# Nanobody substitutions against a putative HTH-type transcriptional regulator

The site on this target, a putative HTH-type transcriptional regulator from Desulfovibrionaceae, poses a problem of mixed chemistry. Its strands present hydrophobic and aromatic side chains, while an adjoining loop carries acidic ones. A binder has to cover the nonpolar surface without stranding those charges away from water or a partner. All structures and binding effects here are a prediction model's presumably reasonable estimates, and none is measured.

Target sequence: MDGTELVMVPLVQARLAAGSGSFESSGEVNGRYAFRNEFLSRRGNPAQMVLMRVAGDSMEPKIENDDTVLIDQSQREPRPGQVYAIGVEDMVYLKMIDTLPGKMLLKSYNPAYPPIEVDIEGDLVHGVRIIGHVVWVGRELP

Starting nanobody (VHH): DVQLQASGGGSVQAGGSLRLSCVASQNIVNFLIMGWYRQVPGSQRERVALISNDKIIYAGSVEGRFTISRDNAKNSIYLQMNNLKPEDSAVYYCRAIYRKAYWGQGTQVTVSS

Predicted structure:
């Protein structure tokens, strides 16, 4: 085992391909970032991880606009207090998720964004999906 | 259930402008997404613009010409359509996702050359 091995993680656009729920690959991968395999493996499955730039302020103060998040797409079972990337149509959001019978409650750190209840039975099953678990946040300083 | 009422369609010459409105029957602050789709007969509905509390996206074909906006006090979204082209002719539908997915009834936009 080589825990010192580097794993190159792609930076993807915060947009999903129509009808698939996979991150859109417009041929614009804006780089790859090296992480130690041991670091990634403690947080999930490195082969299923991507980086994404944060747009918006709904997760402030904990996750800020222009932060970079590491998303593990192998983890899609919501746990309390954890942050997930969620697909709605072809937009990607960051939310905390509580599960209720037949519903999800999508929560933001920023109190200006009230919790949003989503029915996961019936018509909405095709419009909202959990993409992956946010396991790390990085912030570039000027 | 949410009712979405779209209006503002009509006929206009190429280069002209129209403003579409969509009024929701309840408070839109908690809506996950609202937006506009359009459909030409024989084709699938295509996304024109989507808006949430902190994000906006446009179809590439309308970027720079169309502007989506939201007025929470009026439970409404708008689509300002400038520099209209004949290829923008379609039925425009309001879309919302709030607990469930909803469509409004369409409003026809016709752009003559």
């Amino acid at each position: 085992m080589d825990g010192t091995e580097l794993v190159m993680v792609p930076l993807v656009q915060a947009r999903l391909a129509a009808g698939s729920g996979s991150f859109e690959s417009s041929g614009e991968v804006n780089g790859r970032y090296a992480f130690r395999n041991e670091f990634l493996s403690r947080r999930g499955n490195p082969a299923q991880m991507v980086l994404m730039r944060v747009a918006g302020d709904s997760m402030e103060p904990k996750i800020e606009n222009d932060d970079t998040v590491l998303i593990d797409q192998s983890q899609r079972e919501p746990r309390p207090g954890q942050v997930y990337a969620i697909g709605v149509e072809d937009m990607v959001y960051l939310k905390m998720i509580d599960t209720l019978p037949g519903k999800m409650l999508l929560k933001s750190y920023n109190p200006a964004y009230p919790p949003i209840e989503v029915d996961i039975e019936g018509d909405l099953v095709h419009g909202v999906r959990i993409i992956g678990h946010v396991v790390w946040v990085g912030r570039e300083l000027p | 259930d949410v009712q979405l009422q779209a209006s503002g369609g009509g006929s206009v010459q190429a280069g002209g402008s129209l403003r579409l409105s969509c009024v929701a029957s309840q408070n839109i602050v908690n809506f996950l997404i609202m937006g506009w789709y359009r459909q030409v007969p024989g084709s699938q509905r295509e996304r024109v613009a989507l808006i949430s509390n902190d994000k906006i996206i446009y179809a590439g074909s309308v970027e720079g010409r169309f502007t989506i906006s939201r007025d929470n006090a009026k439970n409404s979204i708008y689509l300002q359509m400038n520099n209209l082209k004949p290829e923008d002719s379609a039925v425009y539908y309001c879309r919302a996702i709030y607990r469930k997915a909803y469509w409004g009834q369409g409003t026809q936009v016709t752009v003559s050359s």

Numbering runs sequentially along each chain and follows no antibody scheme. Every substitution is in the binder, and each mutant is compared with the working design, the best so far.

## 1. I97K

I97K in CDR3 leaves predicted affinity about the same. The isoleucine rests against target E89, but the lysine forms no salt bridge there and only grazes target L124. Framework R47 also loses its packing with target D90. I97 stays.

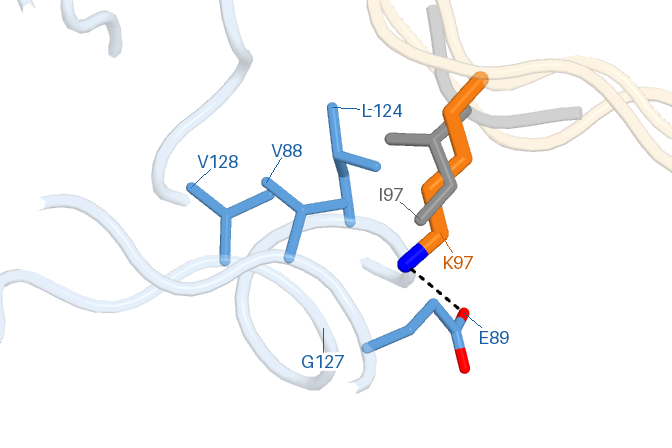
I97K near target V88, E89 and L124, with the old side chain gray, the new one orange and target residues blue. Each close-up shows one of several predicted models, with close polar atoms joined by dashes; the text follows the consensus of the predictions, so the two can differ.

## 2. I56R

The CDR2 mutant I56R ranks level with the working design. Both side chains merely brush target M91, suggesting a peripheral position where the added charge finds no partner. The substitution is not kept.

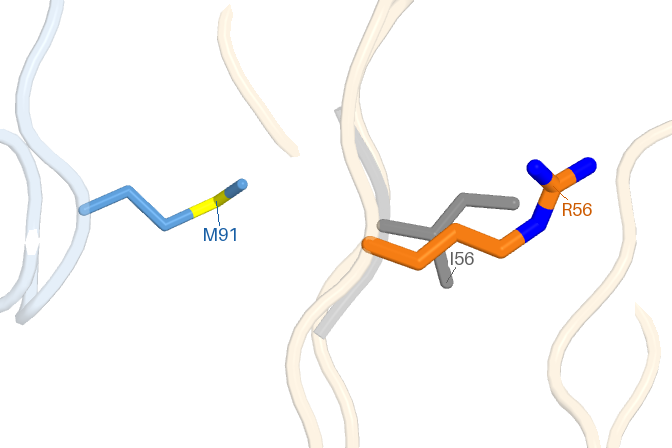
I56R beside target M91.

## 3. I33L

With I33L in CDR1, the modelled interaction gets stronger. Isoleucine contacts target V88 and M91, and leucine keeps both while also reaching E89. Moving the branch point one carbon away from the backbone may let the same hydrophobic volume fit more comfortably. L33 enters the working design.

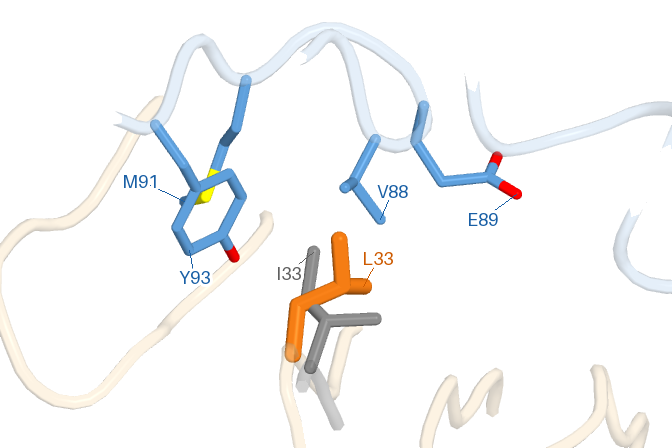
I33L with target V88, E89, M91 and Y93.

## 4. L32P

L32P in CDR1 is computed to be unfavorable, and the mutant cannot be placed reliably on the target. L32 lies against target V88, L106 and I116 and makes a backbone hydrogen bond to Y93. Proline has less reach, lacks an amide hydrogen and constrains the loop, any of which could disrupt this arrangement. L32 is retained.

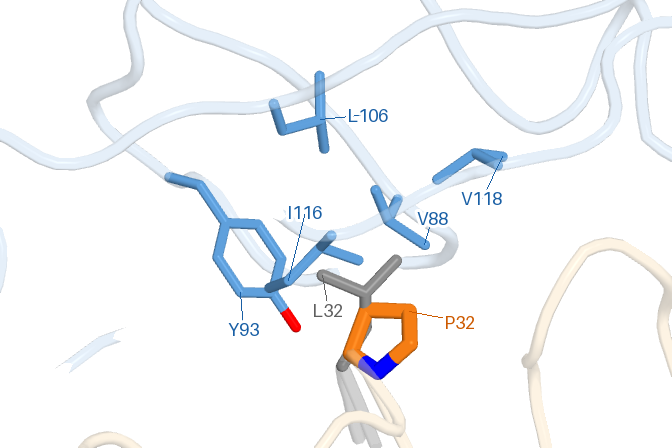
L32P among target V88, Y93, L106, I116 and V118.

## 5. L50I

Predicted affinity is lower for L50I in CDR2. Leucine skims target E89, D90 and M91, whereas isoleucine sits more closely on M91, and binder I97 loses contact with target L124. These changes do not clearly explain the result. Leucine stays.

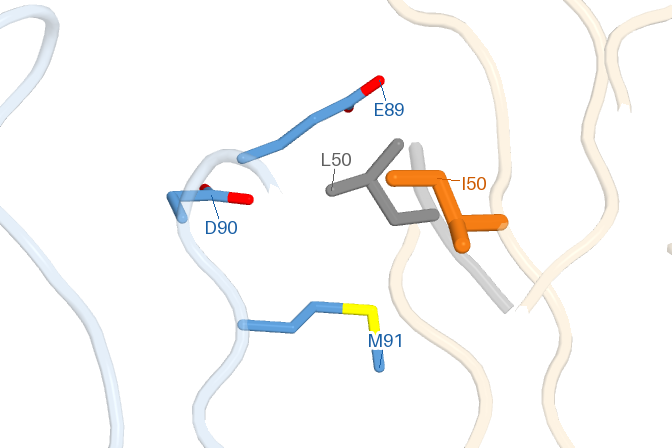
L50I facing target E89, D90 and M91.

## 6. N30H

N30H in CDR1 is computed to be neutral. Histidine, like asparagine, makes only glancing contact with target P114 and I116, so its ring appears to have little to lean on in this pose. Binder R99 loses its packing with target E117. The working design is unchanged.

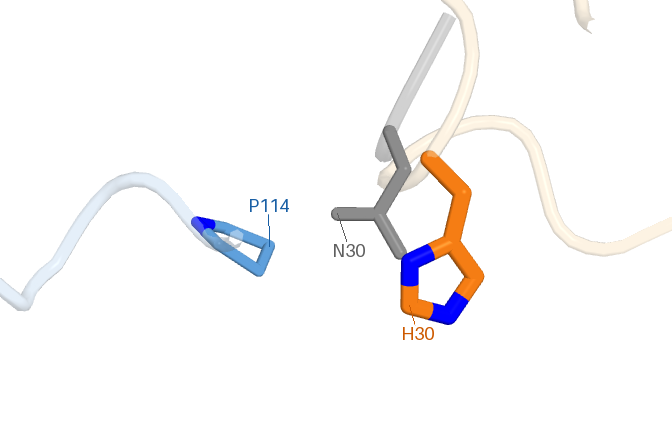
N30H near target P114.

## 7. S52H

S52H in CDR2 ranks worse. Both residues touch target Y93, so the larger side chain gains no new partner, and nearby binder D54 loses contact with target G56. The imidazole may be too bulky for this spot, and it is discarded.

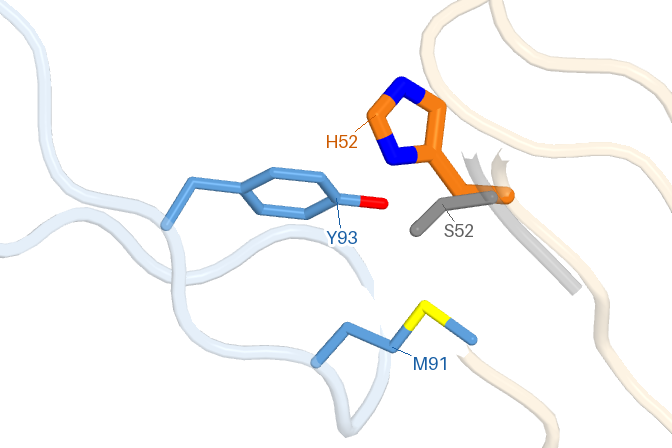
S52H beside target M91 and Y93.

## 8. S52D

S52D makes no appreciable difference to the modelled interaction. Aspartate turns serine's simple contact with target Y93 into a hydrogen bond. However, binder K55 loses its hydrogen bond to the target V92 backbone, and binder R99 its packing with target E117, which may cancel the gain. S52 remains.

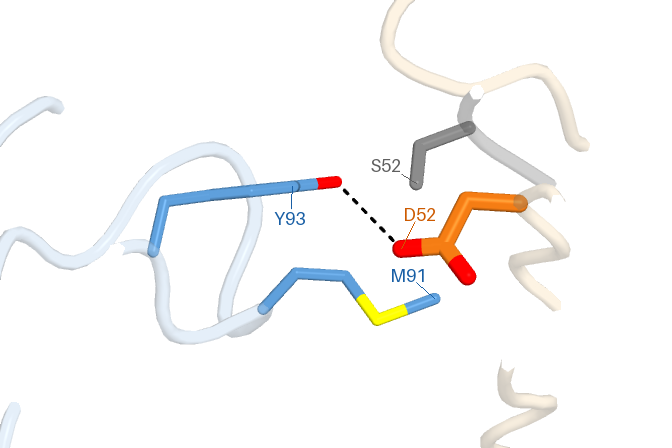
S52D with target M91 and Y93.

## 9. N53D

The CDR2 mutant N53D ranks about the same. Asparagine and aspartate are similar in shape and both lie against target Y113, with no new bond to the added charge. It is not adopted.

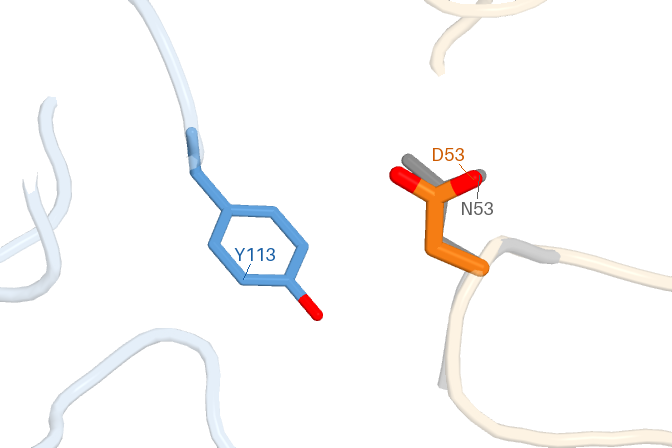
N53D next to target Y113.

## 10. S52V

Predicted affinity is essentially unchanged by S52V. Valine adds target M91 to the Y93 contact, and the pose shifts, bringing CDR3 against target D119, G127 and V128. In exchange, binder L32 loses its backbone hydrogen bond to target Y93, and binder L33 leaves target V88. The trade appears even, and serine stays.

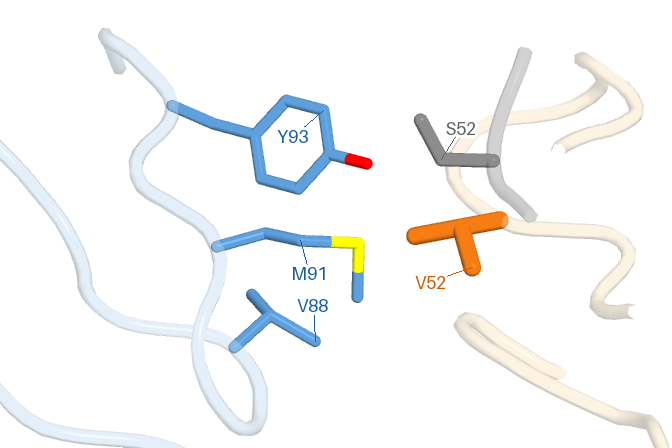
S52V near target V88, M91 and Y93.

## 11. I57M

I57M in CDR2 ranks alongside the working design. The longer methionine keeps isoleucine's contacts with target D90 and M91 and extends to R15, while binder K55 gains a hydrogen bond to the target A55 backbone. The additions bring no computed advantage, so I57 is kept.

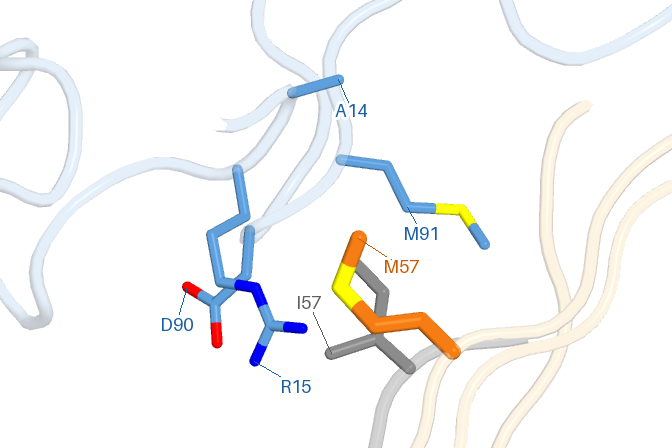
I57M with target A14, R15, D90 and M91.

## 12. A101F

A101F in CDR3 ranks better. Alanine scarcely reaches target D123 and L124, whereas phenylalanine settles on V118 and V128, and covering these hydrophobic strand residues is a plausible source of the gain.

The pose also shifts. Binder N30 now meets target Y113 and hydrogen-bonds to the A112 backbone, and framework R47 bonds to the target E89 backbone. Binder L33, S52 and D54 lose contact with target V88, Y93 and G56, respectively. F101 is carried forward.

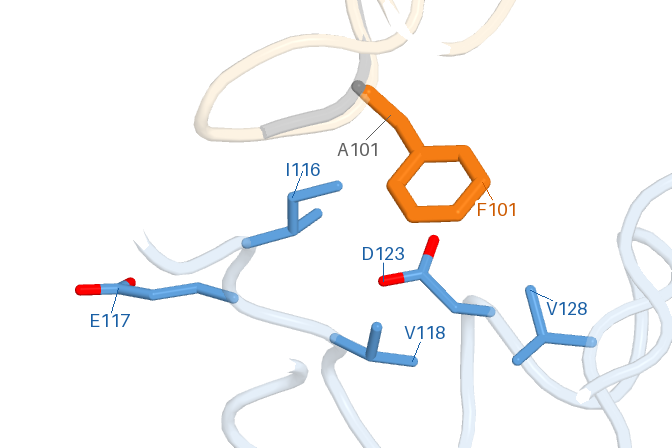
A101F near target I116, V118, D123 and V128, with the old binder laid onto the new pose.

## 13. N53D

On the F101 background, N53D is computed to be unfavorable. Aspartate sits more closely on target Y113 than asparagine does, but framework R47 loses its salt bridge and backbone hydrogen bond with target E89, and binder I97 leaves target I116. Those distant losses may explain why a previously neutral substitution now carries a cost. N53 stays.

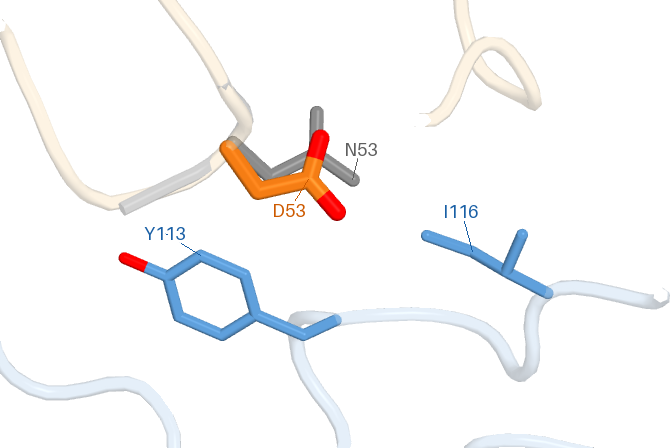
N53D with target Y113 and I116, the old binder laid onto the new pose.

## 14. F101K

The modelled interaction gets weaker with F101K. Lysine abandons target V118 and V128 for D123 and L124, hydrogen-bonding to the D123 backbone. The pose shifts, undoing the bonds from binder N30 and R47 to the target backbone. A polar contact here seems a poor replacement for hydrophobic cover, and F101 is retained.

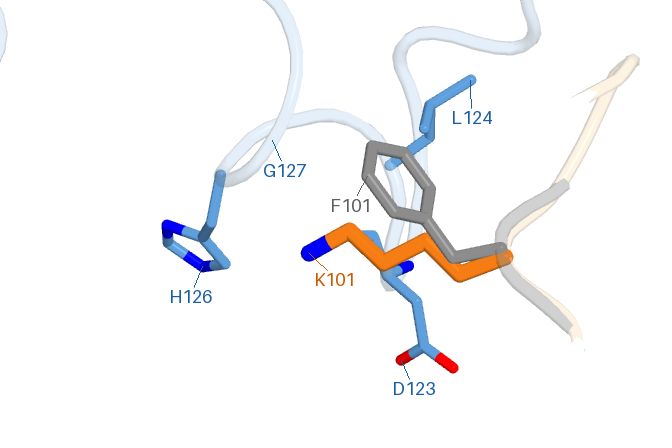
F101K near target D123, L124, H126 and G127, with the old binder laid onto the new pose.

## 15. S52D

With F101 in place, predicted affinity is higher for S52D. Serine in this pose contacts only target M91, and aspartate keeps that contact while hydrogen-bonding to Y93. Binder Y37 and K55 gain packing with target E89 and M91, respectively, although binder L32 loses target V88. The hydrogen bond may count for more now because it restores a lost link to Y93 without costing another bond. D52 joins the working design.

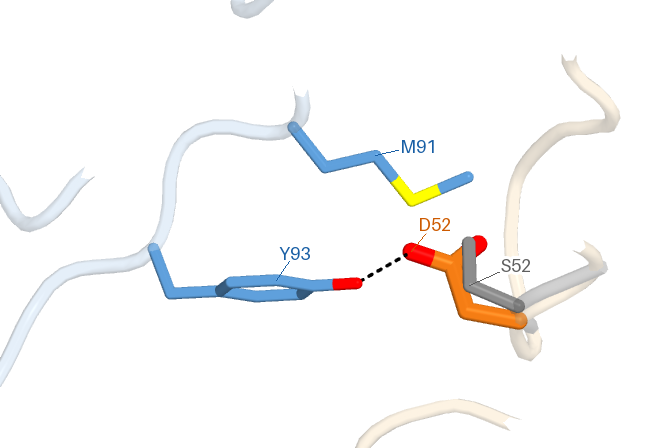
S52D beside target M91 and Y93.

## 16. L33I

The reversion L33I ranks worse. Isoleucine touches target V88, E89 and Y93 in addition to leucine's partner M91, but binder Y37 and D54 lose packing with target E89 and A55, respectively. Broader contact need not mean a better fit, and branching near the backbone may disturb the neighbors. L33 stays, preferred on both backgrounds.

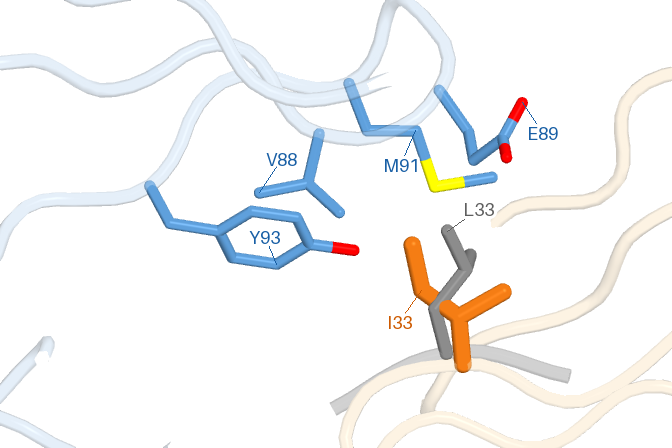
L33I among target V88, E89, M91 and Y93.

## 17. N30H

On the current working design, N30H is computed to be favorable. Histidine gives up asparagine's hydrogen bond to the target A112 backbone and lies against both A112 and Y113. The shift that came with F101 has probably given the ring a surface it lacked earlier. H30 is adopted.

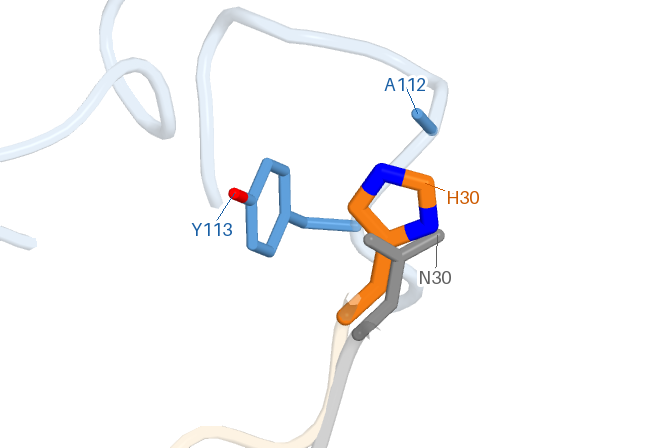
N30H against target A112 and Y113.

## 18. I97V

I97V has no clear effect on predicted affinity. The smaller valine preserves the contact with target I116. Binder L33 exchanges target E89 and M91 for V88 and Y93, and binder F101 exchanges target V118 for V88, apparently an even swap. I97 is retained.

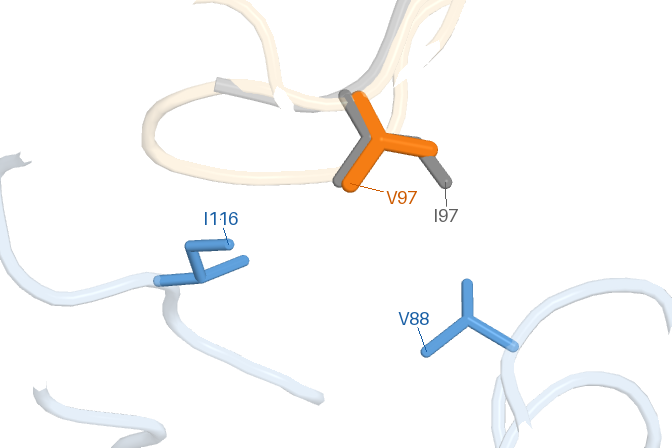
I97V near target V88 and I116.

## The final design

The best design is mutant 17, which combines N30H, I33L, S52D and A101F. It ranks far better than the starting nanobody, and its interface is predicted with confidence.

Final sequence: DVQLQASGGGSVQAGGSLRLSCVASQNIVHFLLMGWYRQVPGSQRERVALIDNDKIIYAGSVEGRFTISRDNAKNSIYLQMNNLKPEDSAVYYCRAIYRKFYWGQGTQVTVSS

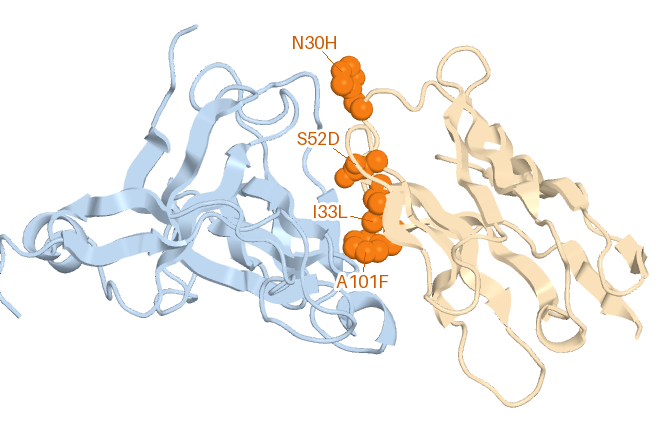
The final complex, with the target pale blue, the binder pale orange and side chains that differ from the start as orange spheres.

## What the predictions favor

The predictions favor hydrophobic cover for the target's strands: binder L32 on target V88, Y93 and I116, leucine at binder 33 beside target M91, and phenylalanine at binder 101 on target V118 and V128. Isoleucine or valine serves at binder 97, and isoleucine or methionine at 57. Once F101 sets the pose, aspartate is favored at binder 52 to hydrogen-bond with target Y93, and histidine at binder 30 to rest on target A112 and Y113.

The target's acidic loop is met by binder Y37, R47 and R95 at E89, with R47 also pairing with D90, although these binder positions are not varied here.

The predictions disfavor binder proline at 32, isoleucine at 33 or 50, histidine at 52, lysine at 101 and, alongside F101, aspartate at 53. Added contacts alone are a poor guide, and a neutral substitution deserves another look once the pose changes.